The starting design was a 69-residue minibinder of four helices, modelled against a ubiquinol-cytochrome c chaperone domain-containing protein from Parvibaculaceae.

Target: MFLDRLLATFRARRKNDPVLRALYGTIMAQARQPYFFAKLKVPDTVDGRFDMVILHTYLVVARLRHGGETAEALSQDLFDHMFRDMDQALREMGVGDMGIGKRIQKMAAKFYGRGDAYDAGLEADDDMVLQEAIARNIFAAQEAPMEQVAALAGYMRAARQELATQSLDDVCAGRLRFPAPDVAAA

Starting binder: MSRELRRELRRMLVDYDADPEDVFRIFAEVVRAAGEDDIDEVIVLYWSLMAKVGYDEFRELFEEFRRRR

The predicted pose of the binder on its target:
Amino acid sequence: MFLDRLLATFRARRKNDPVLRALYGTIMAQARQPYFFAKLKVPDTVDGRFDMVILHTYLVVARLRHGGETAEALSQDLFDHMFRDMDQALREMGVGDMGIGKRIQKMAAKFYGRGDAYDAGLEADDDMVLQEAIARNIFAAQEAPMEQVAALAGYMRAARQELATQSLDDVCAGRLRFPAPDVAAA
Amino acid sequence: MSRELRRELRRMLVDYDADPEDVFRIFAEVVRAAGEDDIDEVIVLYWSLMAKVGYDEFRELFEEFRRRR
């Protein structure tokens, strides 16, 4: 089952799948919005920007998870495509074959671990579970500006809800929208 | 040298006024000089560059880089 699905996906991805490119482009465009750094105080560092890419990728993966055969395959492929695209680019830019695949696997495991924490936070009755996951993953917990952490948690809940209102057919065609970064501020 | 390039790149990646072509060029130099111990940092820098310039602009810069090789 999984192997057969993987092989079918691999063949389709050889043509630079435009759906995955569209989803990826939308994720990157939202994750770079200045509001997250200027108003929500996500550290405006290389690492903070990377953390926002992870967060938004998680939201799309979570939307597609358990959405039927096509959506589940796309969910798996979205993350795999991002890392495969990166691996190819880095190799062409001159990175030697020095265990880059193993390090990509470690990074993927870190991504899924963050996803598990966000899942637990979004499912818990107590919003502090999500806020603590955000503080730990994005703000180095001890110096987290908890008012802004709570606002980012509110954004995550609003984004999850916004994505839930968009049909799986549209998302699987590469069409999705995130809410404005300030959606929870009102 | 390589450490200084990585430090410069990190500063440029969060500078809203930095020219995407310059940022990509410095990133390419960092990647070329990277050893095995640098790969984790290179991965994070890649994603930051993608987030800074956007997917479409990154693809254009990368395709231009590919053509010049």
């Amino acid at each position: 089952m999984f192997l057969d699905r993987l092989l079918a996906t691999f063949r389709a991805r050889r043509k630079n799948d435009p759906v995955l490119r569209a989803l990826y482009g939308t994720i990157m465009a939202q994750a770079r919005q200045p509001y997250f750094f200027a108003k929500l105080k996500v550290p405006d560092t290389v690492d903070g920007r990377f953390d926002m890419v992870i967060l938004h990728t998680y939201l799309v993966v979570a939307r597609l998870r358990h959405g039927g055969e096509t959506a589940e395959a796309l969910s798996q492929d979205l993350f795999d495509h991002m890392f495969r695209d990166m691996d190819q680019a880095l190799r062409e830019m001159g990175v030697g074959d020095m265990g880059i695949g193993k390090r990509i696997q470690k990074m993927a495991a870190k991504f899924y671990g963050r996803g598990d924490a966000y899942d637990a936070g979004l499912e818990a009755d107590d919003d502090m579970v999500l806020q603590e996951a955000i503080a730990r993953n994005i703000f180095a917990a001890q110096e987290a500006p908890m008012e802004q952490v709570a606002a980012l948690a509110g954004y995550m809940r609003a984004a999850r809800q916004e994505l839930a209102t968009q049909s799986l057919d549209d998302v699987c065609a590469g069409r999705l929208r995130f809410p404005a970064p300030d959606v929870a501020a009102a | 040298m390589s450490r200084e390039l990585r430090r410069e790149l990190r500063r440029m990646l969060v500078d809203y006024d930095a020219d995407p072509e310059d940022v990509f060029r410095i990133f390419a130099e960092v990647v070329r000089a990277a050893g095995e111990d640098d790969i984790d940092e290179v991965i994070v820098l890649y994603w930051s560059l993608m987030a800074k310039v956007g997917y479409d602009e990154f693809r254009e810069l990368f395709e231009e880089f590919r053509r010049r090789r």

The binder's third helix lay across a hydrophobic patch formed by target Phe50, Met82, Met86 and Leu90. Its first helix covered the target loop around Thr45, its second met target Met93, and its fourth reached target Arg21, Asp85 and Glu92. All structures and effects described here came from computational prediction, not measurement, and real binding may differ.

Round 1 made the binder mutation Leu13→Val, at a first-helix position resting on target Val46. The variant's predicted grip tightened, and it became the running best. Valine touched the same residue, so the contacts did not explain the gain.

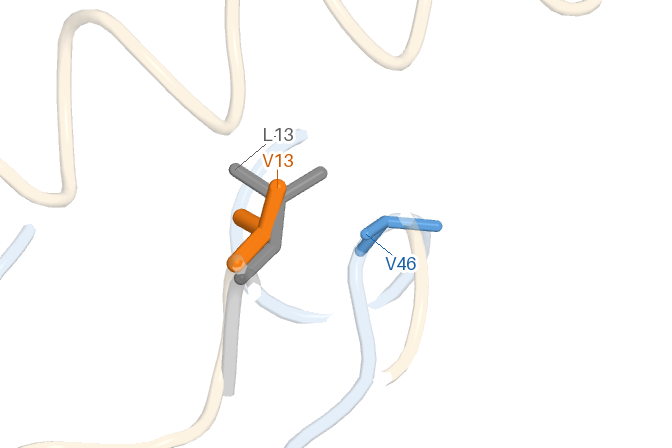
Leu13→Val beside target Val46, with the old side chain gray, the new one orange and the target blue. The close-ups each come from a single predicted structure, whose polar contacts are dashed; some don't hold up in repeat predictions, and the text doesn't count them.

Round 2 combined Arg10→Tyr, Glu36→Met, Tyr46→Leu and Ala51→Asp. Arg10 had paired with target Asp47, Tyr46 had touched target Met86 and Ala89, and Glu36 and Ala51 had made backbone hydrogen bonds with target Arg103 and Arg32, respectively. Engineered into the running best, these mutations greatly loosened predicted binding and were dropped. No reliable pose emerged, and no single mutation could be blamed.

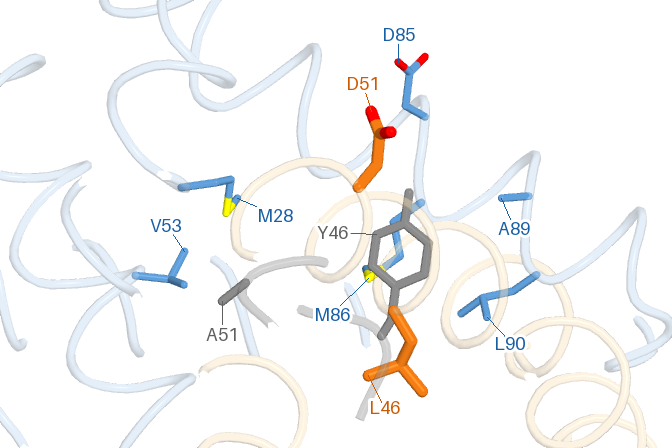
Ala51→Asp and Tyr46→Leu, overlaid on the earlier pose near target Met28, Met86 and Ala89.

Round 3 tried Val31→Leu, Ile39→Glu, Trp47→Phe and Arg66→Asp. Val31 and Trp47 had sat on the hydrophobic patch, Ile39 against target Arg103, and Arg66 in a salt bridge with target Glu92. With these mutations, the modelled hold loosened sharply. The variant could not be placed with confidence, though an aspartate facing Glu92 may have contributed.

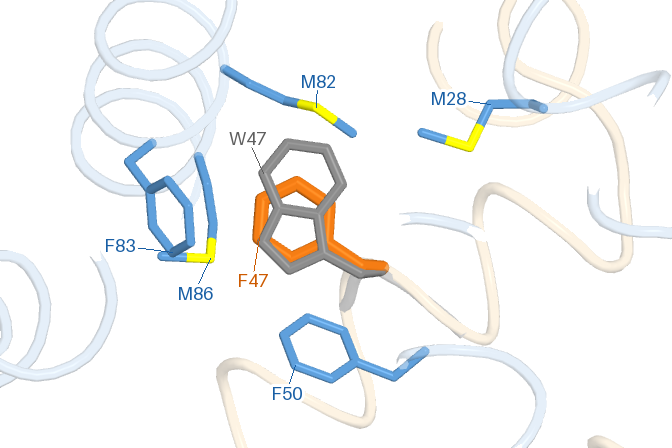
Trp47→Phe among target Met28, Phe50, Met82, Phe83 and Met86.

Round 4 put Glu36→Pro at the start of the third helix, where glutamate had made its backbone hydrogen bond to target Arg103. The swap left a binder predicted to bind much like the running best, and it was not kept. Proline leaned on target Met98 instead, perhaps an even trade.

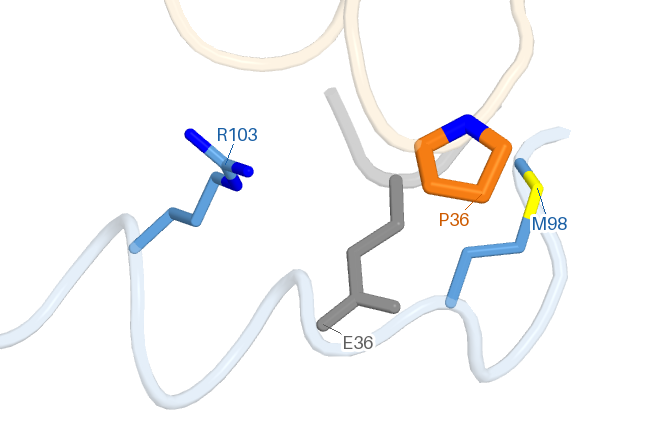
Glu36→Pro near target Met98 and Arg103.

Round 5 brought Tyr16→Glu, Val31→Ser, Ile43→Asp and Arg66→Tyr. Tyr16 had grazed target Pro34 and Arg49, Val31 had touched target Leu90, Met93 and Val95, Ile43 had met target Met86 and Met107, and Arg66 had paired with target Glu92. Following these mutations, the target was expected to be bound far worse. Asp43 gained a salt bridge to target Arg103, but binder Asp40 lost its own, as did position 66, and Ser31 made little contact. Polar groups probably suited this greasy surface poorly.

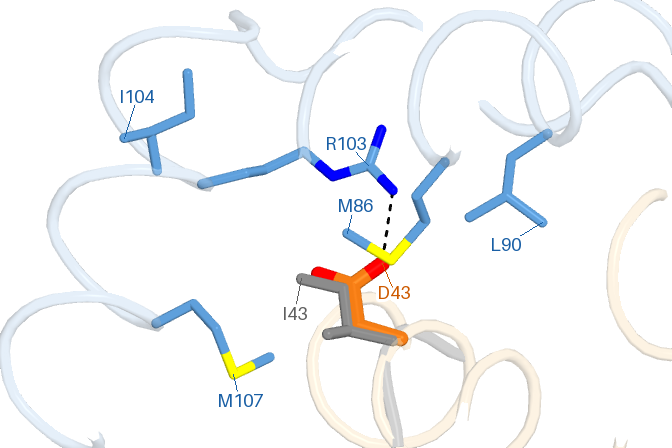
Ile43→Asp among target Met86, Arg103 and Met107.

Round 6 tested Arg66→Gly alone, changing the fourth-helix partner of target Glu92. The computed grip loosened. Glycine made no lasting contact, so the missing salt bridge was a likely cause, although glycine also tends to destabilize helices.

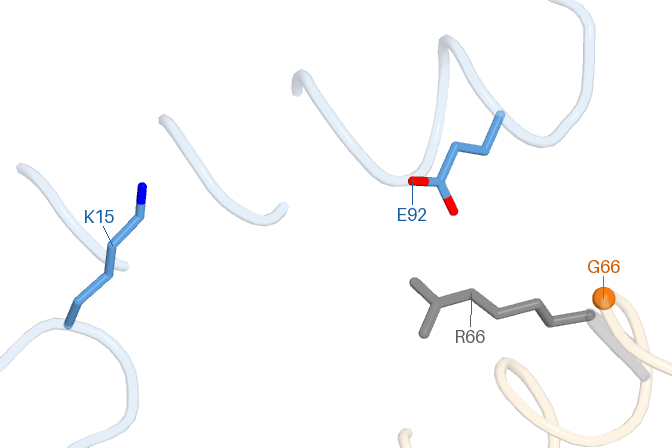
Arg66→Gly with target Lys15 and Glu92.

Round 7 made Ser48→Trp in the third helix, where serine had touched target Val46 and hydrogen-bonded to its backbone. Built into the running best, the mutation greatly weakened predicted binding. Tryptophan lay against target Arg32 and Arg49, while binder Arg10 lost target Val46 and Asp47, and binder Val14 lost target Thr45. The large ring seemed to have wedged the first helix away.

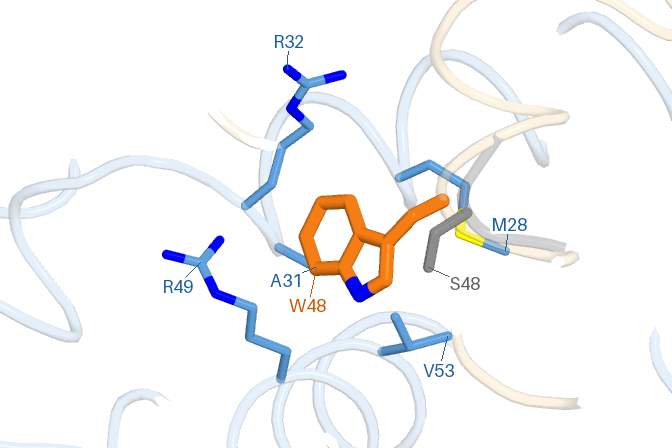
Ser48→Trp near target Arg32 and Arg49, with the old binder overlaid on the new pose.

Round 8 combined Val14→Tyr, Glu36→Asp, Tyr55→Asp and Arg59→Gln. Val14 had met target Thr45, Glu36 target Arg103, and Tyr55 target Arg21 and Tyr24, while Arg59 sat near the like charge of that Arg21. With this set, the predicted hold was far looser, and no dependable pose was found. Losing the ring at 55 was one possible cause among several.

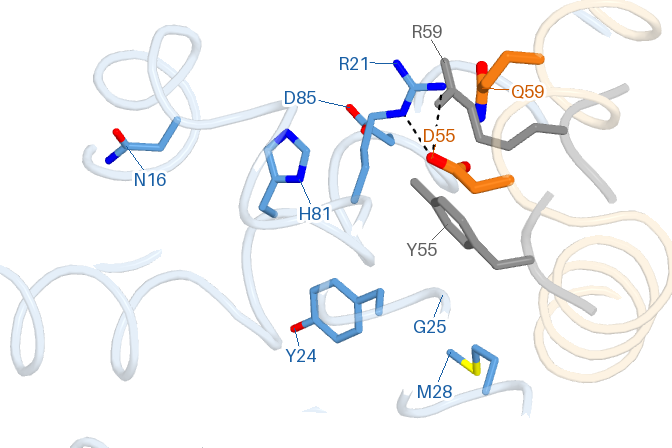
Tyr55→Asp and Arg59→Gln near target Arg21, Tyr24 and Asp85.

Round 9 tried Val14→Glu, Phe24→Leu, Arg66→Glu and Arg69→Met. Val14 had touched target Thr45, Phe24 had touched target Met93, and both arginines had paired with target Glu92. The swaps gave a much weaker binder in the prediction. Glu14 found hydrogen bonds to target Val46 and Arg49, and Leu24 kept its partner, but Glu66 faced the like charge of Glu92, which Met69 only brushed. Turning attraction into repulsion plausibly outweighed the gains.

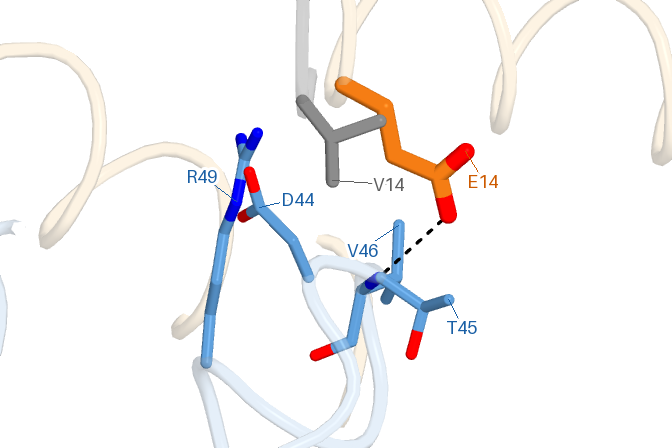
Val14→Glu beside target Asp44, Thr45, Val46 and Arg49.

Round 10 introduced Phe24→Ala, Val53→Ile, Tyr55→Phe and Asp56→Thr. Phe24 had rested on target Met93, Val53 had skimmed target Arg32, Tyr55 had met target Arg21 and Tyr24, and Asp56 had formed a salt bridge with that Arg21. Afterwards, the target was predicted to be bound far less well. Ile53 gained a backbone hydrogen bond to target Arg32, but Ala24 lost contact, Phe55 left target Tyr24, and Thr56 offered only a hydrogen bond. These losses may have added up.

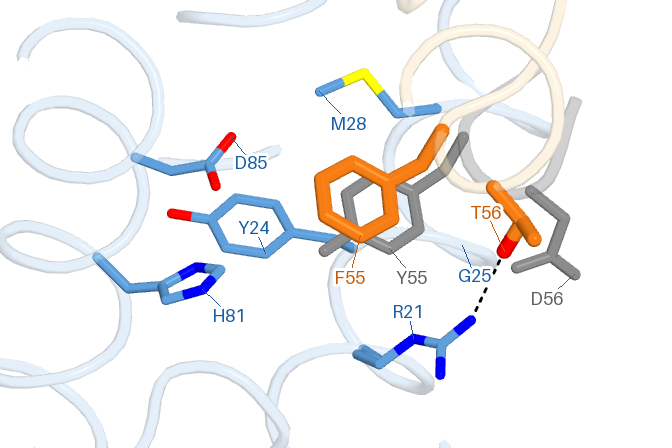
Tyr55→Phe and Asp56→Thr near target Arg21 and Tyr24.

Round 11 made Arg69→Lys at the binder's C-terminus, which had formed a salt bridge with target Glu92. The modelled grip neither tightened nor loosened appreciably, and the running best stood. Lysine held no stable contact, suggesting that this bridge was worth little.

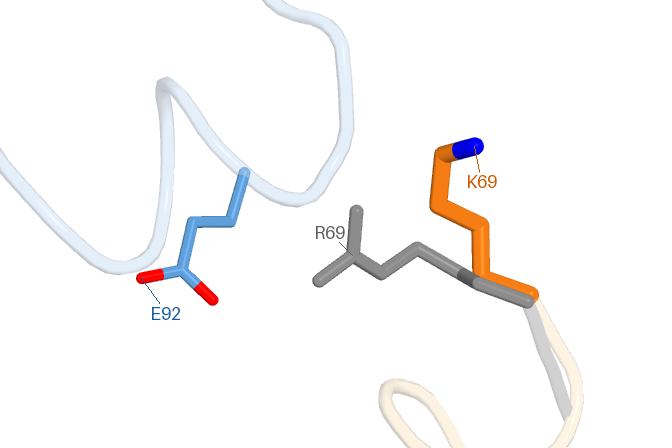
Arg69→Lys with target Glu92.

Round 12 changed the same partner of target Glu92 by Arg69→His. The mutation roughly preserved predicted binding and was not adopted. Histidine also found no steady partner, and binder Arg66 probably supplied the more useful pairing.

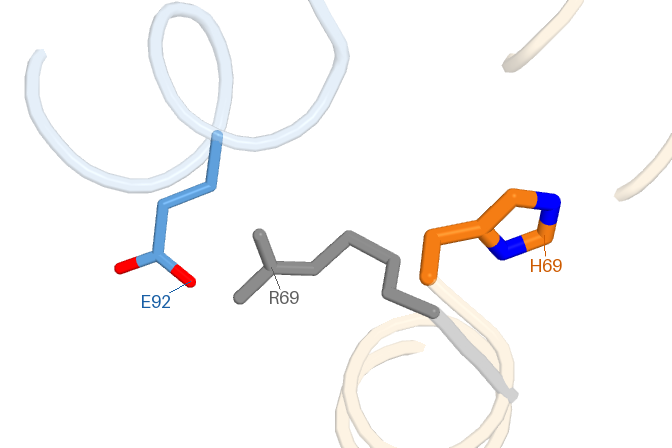
Arg69→His with target Glu92.

Round 13 took Trp47→Phe alone, where tryptophan had pressed against target Met28, Phe50, Met82 and Met86. With phenylalanine, the predicted hold tightened, giving a new running best. The ring exchanged target Met28 for Phe83 and kept the rest, so a smaller, wholly nonpolar aromatic apparently fitted better. The loss in round 3 therefore probably involved its companion mutations.

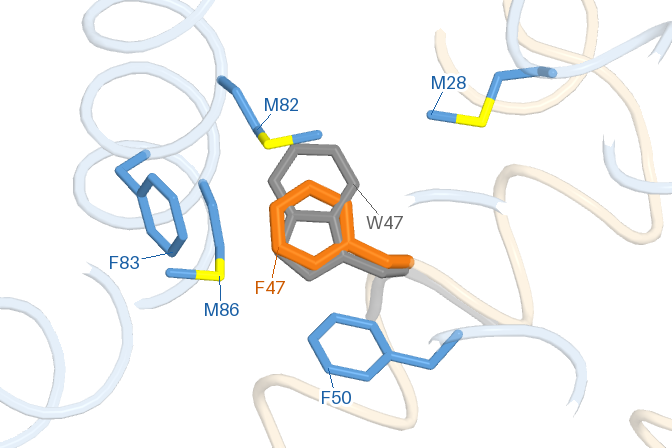
Trp47→Phe with target Met28, Phe50, Met82, Phe83 and Met86.

Round 14 combined Val13→Leu, reversing round 1, with Glu36→Pro, Ser48→Val and Phe58→Tyr. Val13 and Ser48 had contacted target Val46, Glu36 had grazed target Met98, Gly99 and Arg103, and Phe58 had no consistent partner. These swaps yielded a binder predicted to be stronger, and all were carried forward. Leu13 stayed on target Val46, Pro36 engaged target Met98 and Arg103, and Tyr58 brushed target Ala89. Val48 gave up serine's hydrogen bond but nestled against target Val46, Arg49 and Phe50. It may have filled a space too small for tryptophan, though its effect was not isolated.

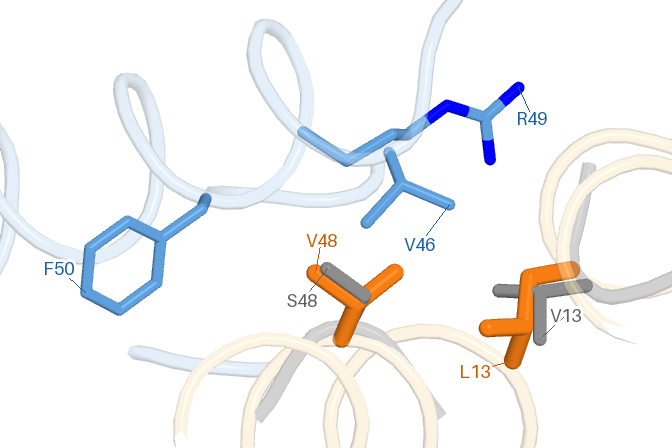
Ser48→Val and Val13→Leu beside target Val46, Arg49 and Phe50.

Round 15 made Met50→Asn, at a third-helix position lying on target Tyr24 and Met28. Following this mutation, the target was expected to be bound better, and the variant became the running best. Asparagine kept both contacts and added a hydrogen bond to Tyr24, while binder Tyr46 gained one to target Asp85. A short amide likely suited this partly polar edge of the patch.

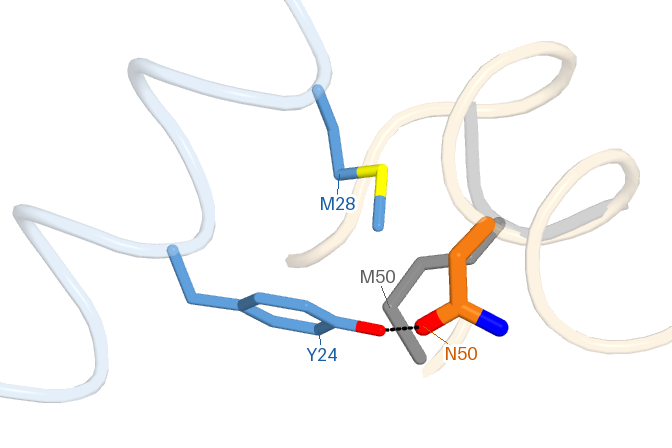
Met50→Asn beside target Tyr24 and Met28.

Round 16 tried Phe47→Asp, where the ring had sat among target Phe50, Met82, Phe83, Met86 and Phe111. The predicted grip loosened drastically, and the mutation was discarded. No trustworthy pose remained, presumably because aspartate removed the ring's packing and put a charge in a nonpolar pocket.

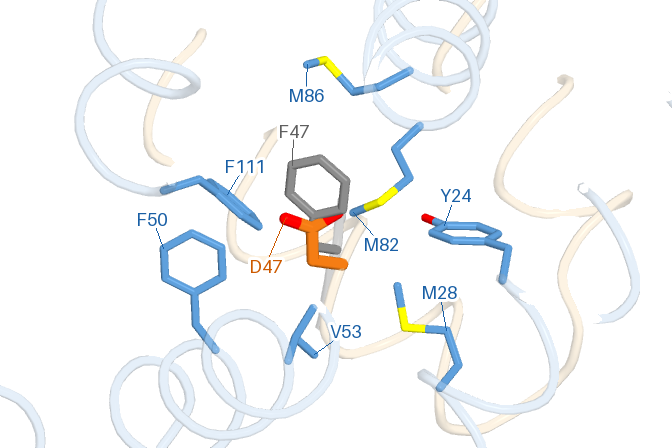
Phe47→Asp, overlaid on the earlier pose among target Phe50, Met82, Met86 and Phe111.

The best design overall came from round 15 and differed from the start by Glu36→Pro, Trp47→Phe, Ser48→Val, Met50→Asn and Phe58→Tyr. It was predicted to bind far better than the starting design, with a confidently modelled interface.

Final binder: MSRELRRELRRMLVDYDADPEDVFRIFAEVVRAAGPDDIDEVIVLYFVLNAKVGYDEYRELFEEFRRRR

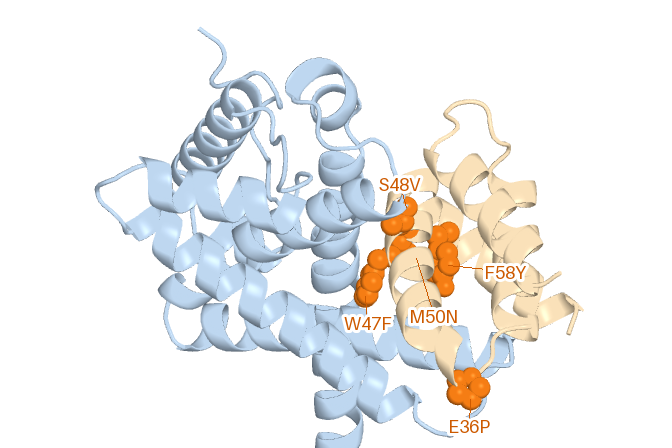
The final complex, with the target pale blue, the binder pale orange and side chains that differ from the start as orange spheres.

The predictions favored a hydrophobic center on the binder's third helix, with phenylalanine preferred over tryptophan or aspartate at 47. In the best design, Ile43 and a compact Val48 flanked it, while Phe24, Phe27, Val31 and Phe62 covered target Met93, and Leu13 and Val14 lay along target Asp44 to Val46. Most of these positions were never tested alone.

Around that center, the predictions favored matched polar partners, most clearly Asn50 for target Tyr24 and Arg66 for target Glu92. Binder Asp40 and Asp56 also paired with target Arg103 and Arg21, respectively, while position 69 tolerated lysine or histidine. The predictions argued against an acid at 47, a bulky ring at 48 and glycine at 66 and, less certainly because the mutations came in groups, against polar residues at 31 and 43 or a negative charge facing target Glu92.